User: I have an antibody Fv and its target, a Roadblock/LAMTOR2 domain-containing protein from Methanomicrobiales.

Target: MLKQILNKFLILHDVQAAIVIQENGEIIQSMKSGIMIKEELQEVIATIMLDSKKTAAQFGNASLSMVFVEFSDHFLILGPVMEEFYLVVIAKNTANIGQITYEMKKNQDAIVSLL

Starting design: VH: QVQLVQSGAEVKKPGSSVKVSCKASGGFSDDYFIGWVRQAPGQGLEWVGSVLPELGRTNYARKFQGRVTITADKSSNIAYMELTSLRFEDTAVYYCARETLTLTDGGKAVLSIAIDVWGQGTTVTVSS VL: QSALTQPPSASGSPGQSVTISCTGTYNDIGKYNSVSWYQQHAGKVPKLMIFEVSKRPSGVPDRFSGSKSGNTASLTVSGLQAEDEADYYCSSQTGKSLIIVFGGGTKLTVL

Here is the predicted structure of the unmutated complex.
């Protein structure tokens, strides 16, 4: 079931990967299309999310919703799904961010039910 | 076609434990939980809990939390339900069940469960 | 006491229709479409008859139908036959959770 949910992202235009990752860097499930995810990237994702949570705490009691990291030709969209678990989407910079974030929010509760 | 085949009848004393097994003849799938439902003599169906074999996620009915452990061994395709501190009222037939998941469409995606395959049942009798 | 309320018995003559009710909370029945119905003949394992309120698995006759209105789900057995004599249980998920609750069961008698 988690694979089927993550595959909903891969059918979106220019999406290359969808990943559920634990705060310690452990990948729970990934679905990808022709992209290789190096072990170092997994650890960096976990660090980004931890630091982003700390940043959000500096703005009163705001909770972290989403993190966007844009490179020259692609971007990462990262969001917490529950305590210690994150959903990460990797896409080309031509992808529809709004469509991706909509699907992340739409499927959040179903992902939480499987974790 | 998936079949669920359970271990044989058990007779136990109060205060002891029982571990019932359930083998999925077609193997486990990532698209369903293995659940456990019991039925005391002359009584209705009572859900005990479930496990997702791939990820090990468990759900337990509040009544059984602290006394039940549900596990799955993917290498053997066997799920287990262990119930501890047995009481006379735990006397029942215990069914393993395939809890098939579907993802509903709408403003929020929600998982829906149906039990579409039942094991033959395992009679657990608690007597002194 | 069950989280879902069913009448303890129902009856009908061959060829008639019988409706069995299943009442719960808004979060258990009204808000989501997670109601299932199970048939259990004496001494047999249960069988799934209806899922997602109104859907029939392959092999279940179309004289079995399901619906809901508000916080009450209903199983209707039309064209009642002798083999329909059994216990019937509703179930649902509690809210968005994967925790299942059953109704107390209804004994259907064919007169």
């Amino acid at each position: 079931m988690l694979k089927q949910i993550l595959n909903k992202f891969l059918i979106l235009h220019d999406v290359q990967a969808a990943i559920v990752i634990q705060e310690n860097g452990e990948i729970i499930q990934s679905m990808k299309s022709g992209i290789m995810i190096k072990e170092e990237l997994q650890e960096v994702i976990a660090t980004i999310m931890l630091d982003s949570k700390k940043t959000a705490a500096q703005f009163g009691n705001a909770s972290l919703s989403m993190v966007f990291v844009e490179f020259s030709d692609h971007f990462l969209i990262l969001g917490p799904v529950m305590e210690e678990f994150y959903l990460v989407v990797i896409a080309k910079n031509t992808a529809n961010i709004g469509q991706i974030t909509y699907e992340m929010k739409k499927n959040q509760d179903a992902i939480v039910s499987l974790l | 076609q998936v079949q669920l085949v359970q271990s044989g009848a058990e007779v136990k004393k109060p205060g002891s434990s029982v571990k019932v097994s359930c083998k999925a003849s077609g193997g486990f799938s990532d698209d369903y939980f293995i659940g456990w439902v019991r039925q005391a003599p002359g009584q209705g169906l009572e859900w005990v809990g479930s496990v997702l074999p791939e990820l090990g996620r468990t759900n337990y009915a509040r009544k059984f939390q602290g006394r039940v452990t549900i596990t799955a061994d993917k290498s053997s395709n066997i799920a287990y339900m262990e119930l501890t501190s047995l009481r006379f009222e735990d006397t029942a037939v215990y069914y393993c069940a395939r809890e098939t998941l579907t993802l509903t469409d709408g403003g929020k995606a929600v998982l829906s469960i149906a039990i579409d395959v039942w094991g033959q049942g395992t009679t657990v009798t608690v007597s002194s | 006491q069950s989280a879902l309320t069913q009448p303890p018995s129902a009856s009908g003559s061959p060829g008639q229709s019988v409706t069995i009710s299943c009442t719960g909370t808004y979060n258990d029945i009204g808000k989501y479409n997670s109601v299932s119905w199970y048939q259990q003949h004496a001494g047999k394992v249960p069988k799934l008859m209806i899922f997602e309120v109104s859907k029939r698995p392959s092999g279940v006759p179309d004289r079995f139908s399901g619906s809901k209105s508000g916080n009450t789900a209903s199983l209707t057995v039309s064209g009642l036959q002798a083999e329909d004599e059994a216990d019937y249980y509703c179930s649902s998920q509690t809210g968005k959770s994967l925790i299942i609750v059953f109704g107390g069961g209804t004994k259907l008698t064919v007169l």

How does the antibody sit?

Advisor: The structures and binding effects are all computed, with no experimental test behind them. HC and LC mark the antibody's heavy and light chains, each numbered sequentially; unprefixed residues are the target's.

HC D30 and HC D31 hydrogen-bond to the backbone of M1, while HC F33, HC L52 and HC R57 gather around L114. CDR-H3 touches both residues and the nearby helices. HC K108 and LC K96 form salt bridges with D109, and LC L98 rests on S113. This is the initial baseline.

User: What happens with HC L103S and HC L111D?

Advisor: In CDR-H3, HC L103 lies against I5 and K8, and HC L111 against M1, A110 and L114. The pair brings a large predicted loss, with no reliable pose. Polar replacements probably suit this mostly hydrophobic surface badly, though their effects cannot be separated.

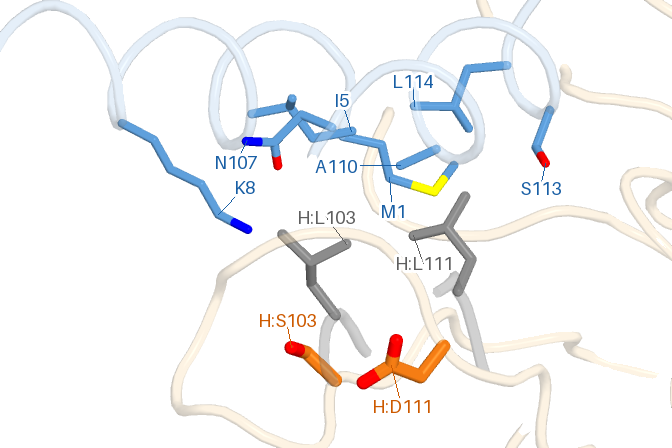
HC L103S and HC L111D, old side chains gray and new orange, with target M1, I5, K8, N107, A110, S113 and L114 in blue. Throughout, dashed lines are the polar contacts of just the one model drawn; a bond that most other predictions lack is treated as absent in the text.

User: And LC K96R?

Advisor: This CDR-L3 lysine leans on D109 and pairs with its charge. The design underperforms in silico, and its placement is uncertain. Since arginine keeps the charge, its broader tip may be the problem.

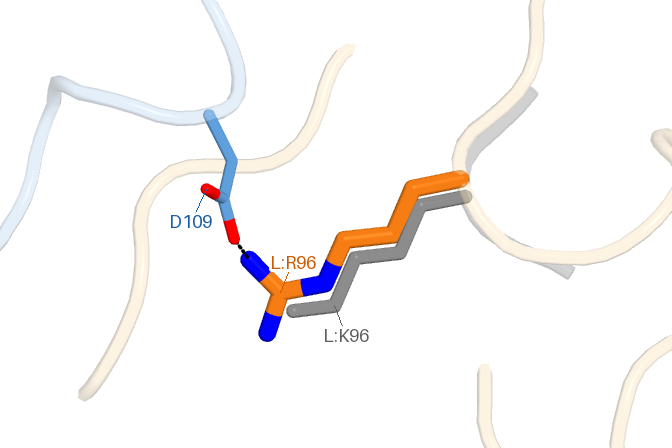
LC K96R beside target D109.

User: What about HC G106S with LC L98V?

Advisor: HC G106 in CDR-H3 grazes Y102 and K106, and LC L98 in CDR-L3 contacts S113. The pair is predicted to be tolerated, leaving the baseline unchanged. Serine finds no lasting partner, valine only brushes S113, and HC K108 loses its hydrogen bond to the K105 backbone. Those contacts seem to contribute little.

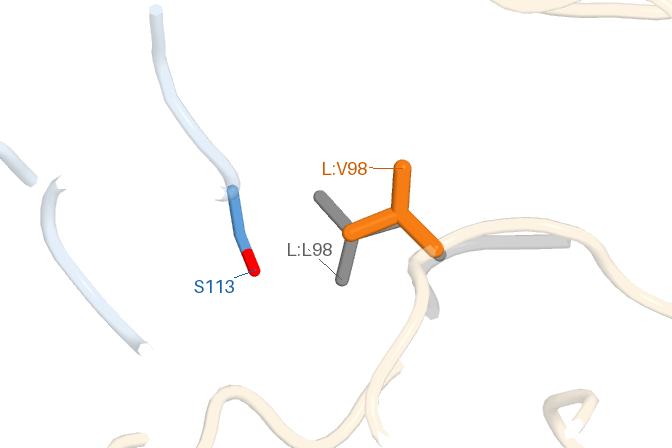
LC L98V beside target S113.

User: How does LC K31R fare?

Advisor: This CDR-L1 lysine has no stable target contact. Predicted binding is about the same, so the substitution is not kept. Arginine also stays unengaged, which likely explains the result, although HC L103 gains contact with M1.

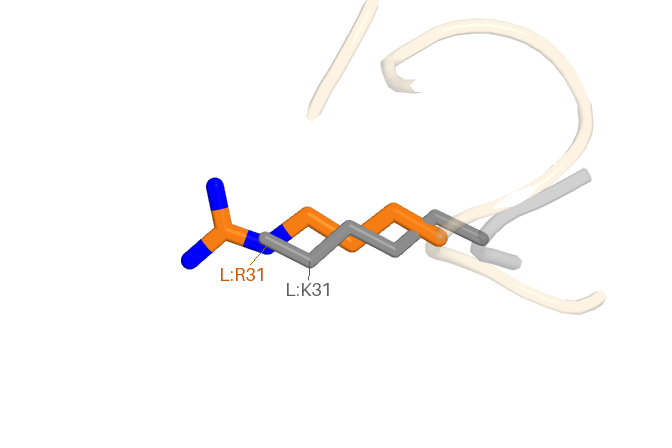
LC K31R, with no target residue near enough to draw.

User: What do HC D31L and HC L55F do together?

Advisor: HC D31 in CDR-H1 hydrogen-bonds to the M1 backbone, while HC L55 in CDR-H2 skims L2, I28 and L114. This is a far poorer predicted binder, without a dependable pose. Leucine's side chain cannot make that bond and phenylalanine may crowd its neighbors; either could be responsible.

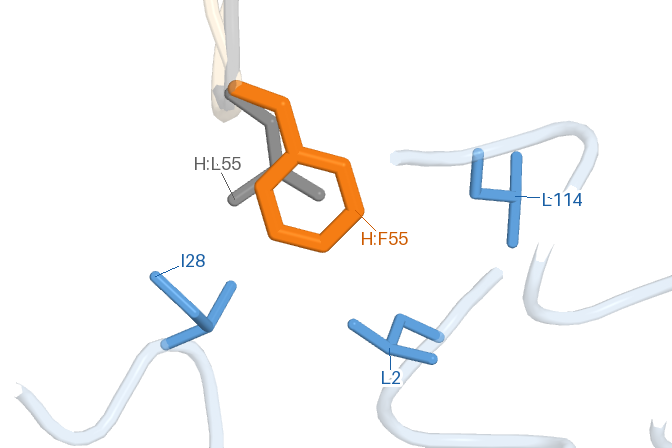
HC L55F overlaid on the baseline pose, near target L2, I28 and L114.

User: And HC K108L?

Advisor: This CDR-H3 lysine pairs with D109 and hydrogen-bonds to the K105 backbone. The substitution is predicted to be damaging. Its contacts are uncertain, but leucine presumably leaves D109 short of a polar partner.

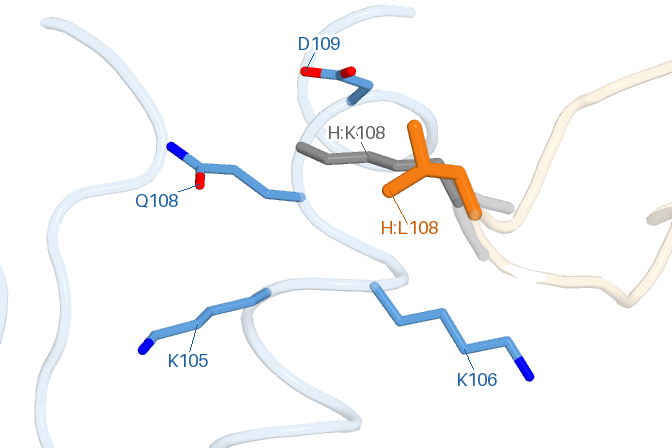
HC K108L among target K105, K106, Q108 and D109.

User: What about HC R57D plus LC L98P?

Advisor: HC R57 in CDR-H2 hydrogen-bonds to the V112 backbone and lies along L114 and L115, while LC L98 meets S113. The design underperforms heavily in silico and cannot be placed reliably. Aspartate may be repelled by the target's terminal carboxylate, and proline may distort CDR-L3, but neither is isolated here.

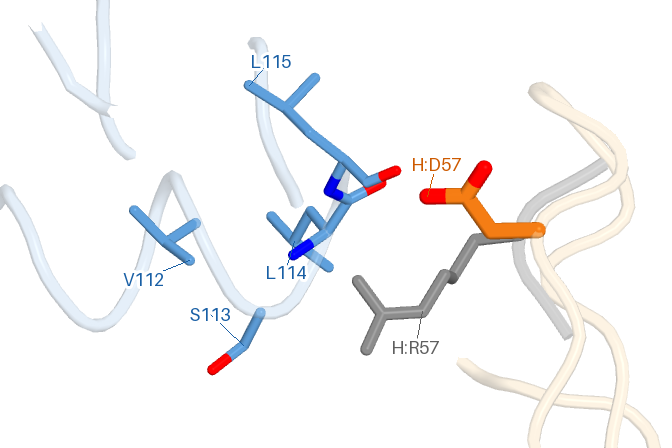
HC R57D overlaid on the baseline pose, near target V112, S113, L114 and L115.

User: What does HC L111F do alone?

Advisor: The leucine nestles among M1, A110 and L114. Replacing it gives a predicted loss and an unsettled pose. Phenylalanine is also hydrophobic, so size and shape probably matter here.

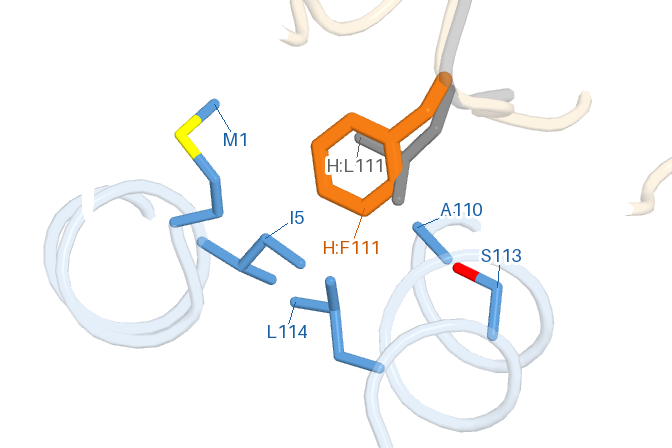
HC L111F among target M1, I5, A110, S113 and L114.

User: And HC K108H?

Advisor: This again replaces the lysine reaching D109 and the K105 backbone. It is predicted to be tolerated, and the baseline stands. Histidine sits against D109 and hydrogen-bonds to it. Given the leucine result, a polar partner may suffice without a full salt bridge.

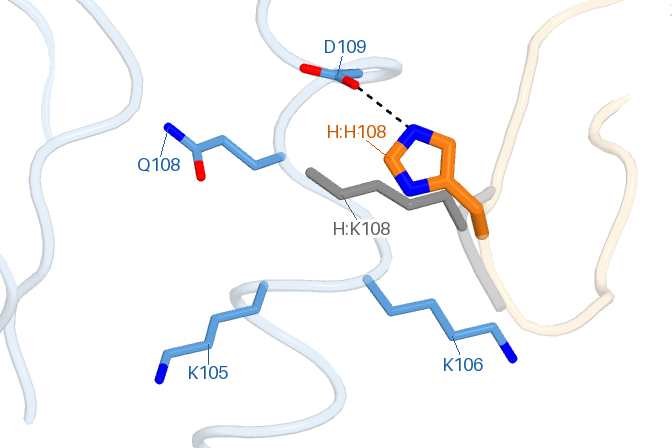
HC K108H among target K105, K106, Q108 and D109.

User: How about HC L101F with HC A109G?

Advisor: In CDR-H3, HC L101 contacts M1, while HC A109 touches K106 and N107 and shares a backbone hydrogen bond with K106. The predicted loss is large, and no trustworthy pose emerges. The ring might crowd M1, or glycine might loosen the loop that presents the bond.

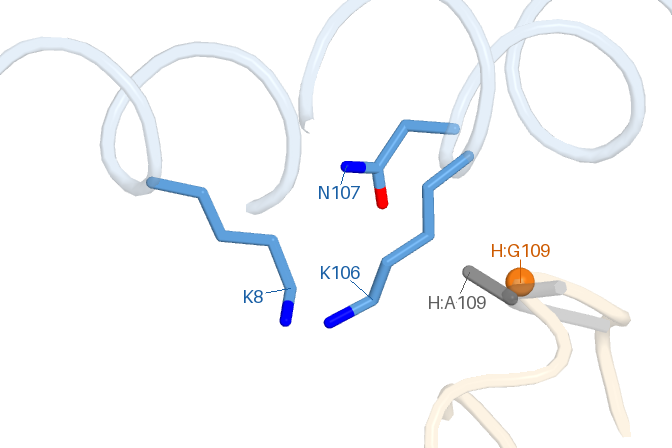
HC A109G near target K8, K106 and N107.

User: And HC G106Y with LC K96M?

Advisor: The glycine lightly touches Y102 and K106, and the lysine forms a salt bridge with D109. The design is level in silico and is not carried forward. Tyrosine makes no consistent contact, while methionine and HC K108 press against D109. Contacts from HC L103 to K8 and HC K108 to K105 disappear, as does HC A109's packing against K106. The LC K96 salt bridge looks dispensable here; slender methionine may fit where arginine does not.

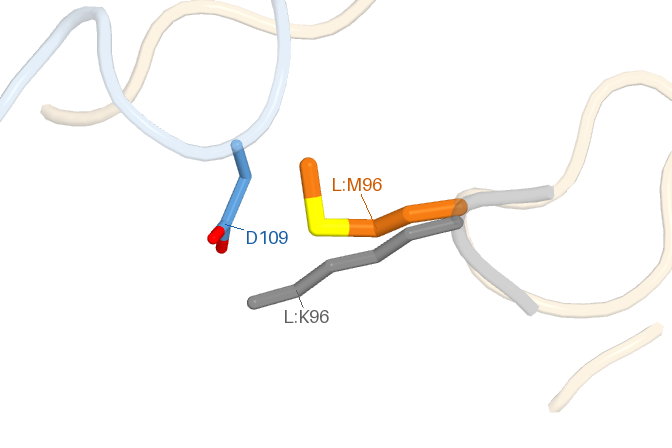
LC K96M beside target D109.

User: What happens with LC Q93R?

Advisor: This CDR-L3 glutamine has no persistent target contact. The design outperforms the baseline in silico and replaces it. Arginine hydrogen-bonds to S113, probably helped by its longer reach. HC K108 gains packing against D109 but loses its K105 bond, while HC R57 releases L114 and HC L103 releases K8, so the new bond may be only part of the explanation.

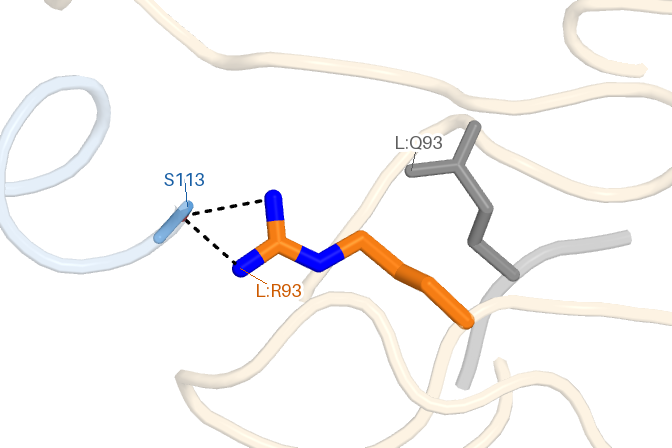
LC Q93R beside target S113.

User: What about adding HC G107E and LC S97K?

Advisor: HC G107 in CDR-H3 grazes Y102 and K106, and LC S97 in CDR-L3 just reaches S113. The pair gives a large predicted gain and joins the baseline. Lysine hydrogen-bonds to the L115 backbone, glutamate still only skims Y102 and K106, and HC K108 loses its D109 packing. A positive charge plausibly suits the target's C-terminus, but neither substitution can be credited alone.

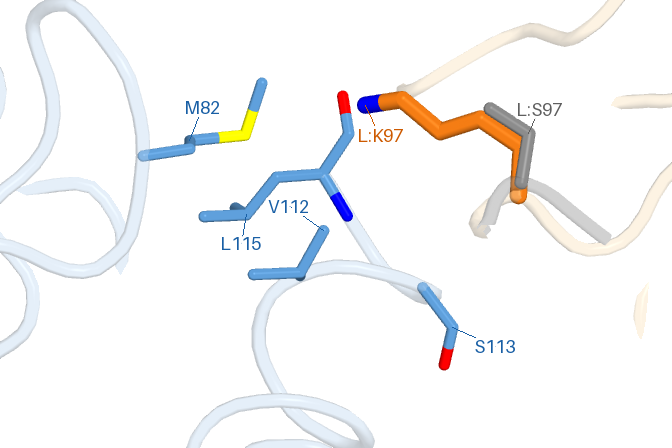
LC S97K near target M82, V112, S113 and L115.

User: And HC D105I with HC L111P?

Advisor: HC D105 in CDR-H3 forms a salt bridge with K8 and touches K106, while HC L111 spans M1, A110 and L114. This design is a much poorer predicted binder, with no clear pose. Losing the charge pair, thinning the hydrophobic contact or kinking the loop could each contribute.

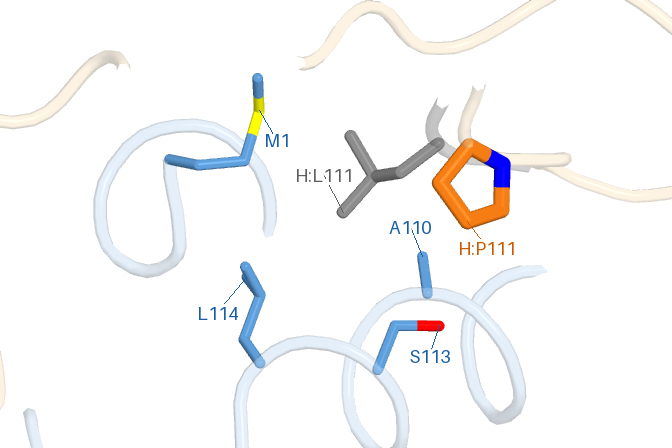
HC L111P among target M1, A110, S113 and L114.

User: How does HC L101I compare?

Advisor: The leucine rests on M1. The swap is neutral in silico, so the baseline stays. Isoleucine keeps that contact, likely because its size and chemistry are similar, though a salt bridge between HC E54 and K3 is lost.

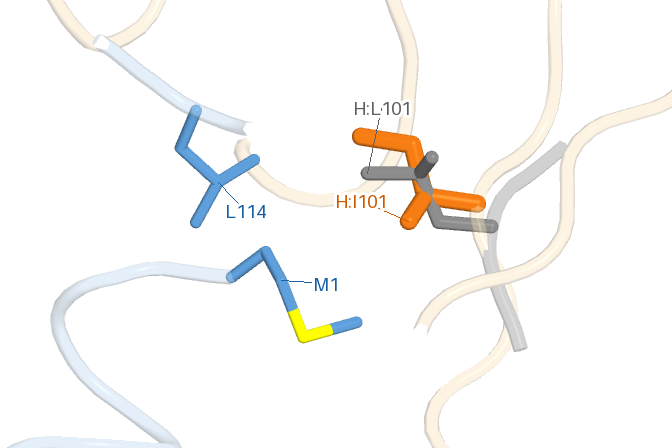
HC L101I near target M1 and L114.

User: Which design comes out best, and what does this target want?

Advisor: The design carrying LC Q93R, LC S97K and HC G107E is a far better predicted binder than the start, with moderate confidence in its modeled interface.

Final design: VH: QVQLVQSGAEVKKPGSSVKVSCKASGGFSDDYFIGWVRQAPGQGLEWVGSVLPELGRTNYARKFQGRVTITADKSSNIAYMELTSLRFEDTAVYYCARETLTLTDGEKAVLSIAIDVWGQGTTVTVSS VL: QSALTQPPSASGSPGQSVTISCTGTYNDIGKYNSVSWYQQHAGKVPKLMIFEVSKRPSGVPDRFSGSKSGNTASLTVSGLQAEDEADYYCSSRTGKKLIIVFGGGTKLTVL

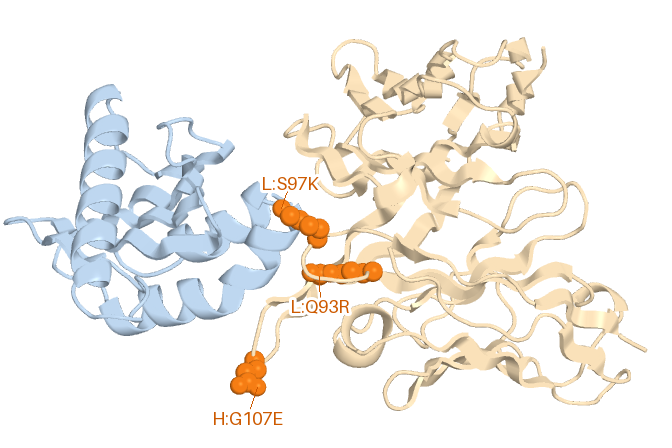
The final complex, target pale blue and antibody pale orange, with substituted side chains as orange spheres.

The predictions favor aliphatic side chains at HC L101, HC L103 and especially HC L111, covering M1, I5, A110 and L114, with aromatic HC F33 also on L114. Around this patch, the best design has backbone bonds from HC D30 to M1 and HC A109 to K106, acidic HC D105 facing K8, and HC R57 at L115. HC position 108 appears to need a polar partner for D109, such as lysine or histidine.

In CDR-L3, they favor long basic side chains near the target's C-terminal end: LC R93, although its S113 bond is not evident in the final model, and LC K97, assessed only alongside HC E107. They disfavor HC L111F, HC K108L and LC K96R individually. Paired substitutions also caution against aspartate or proline at HC position 111, and against reversing the charge of HC R57.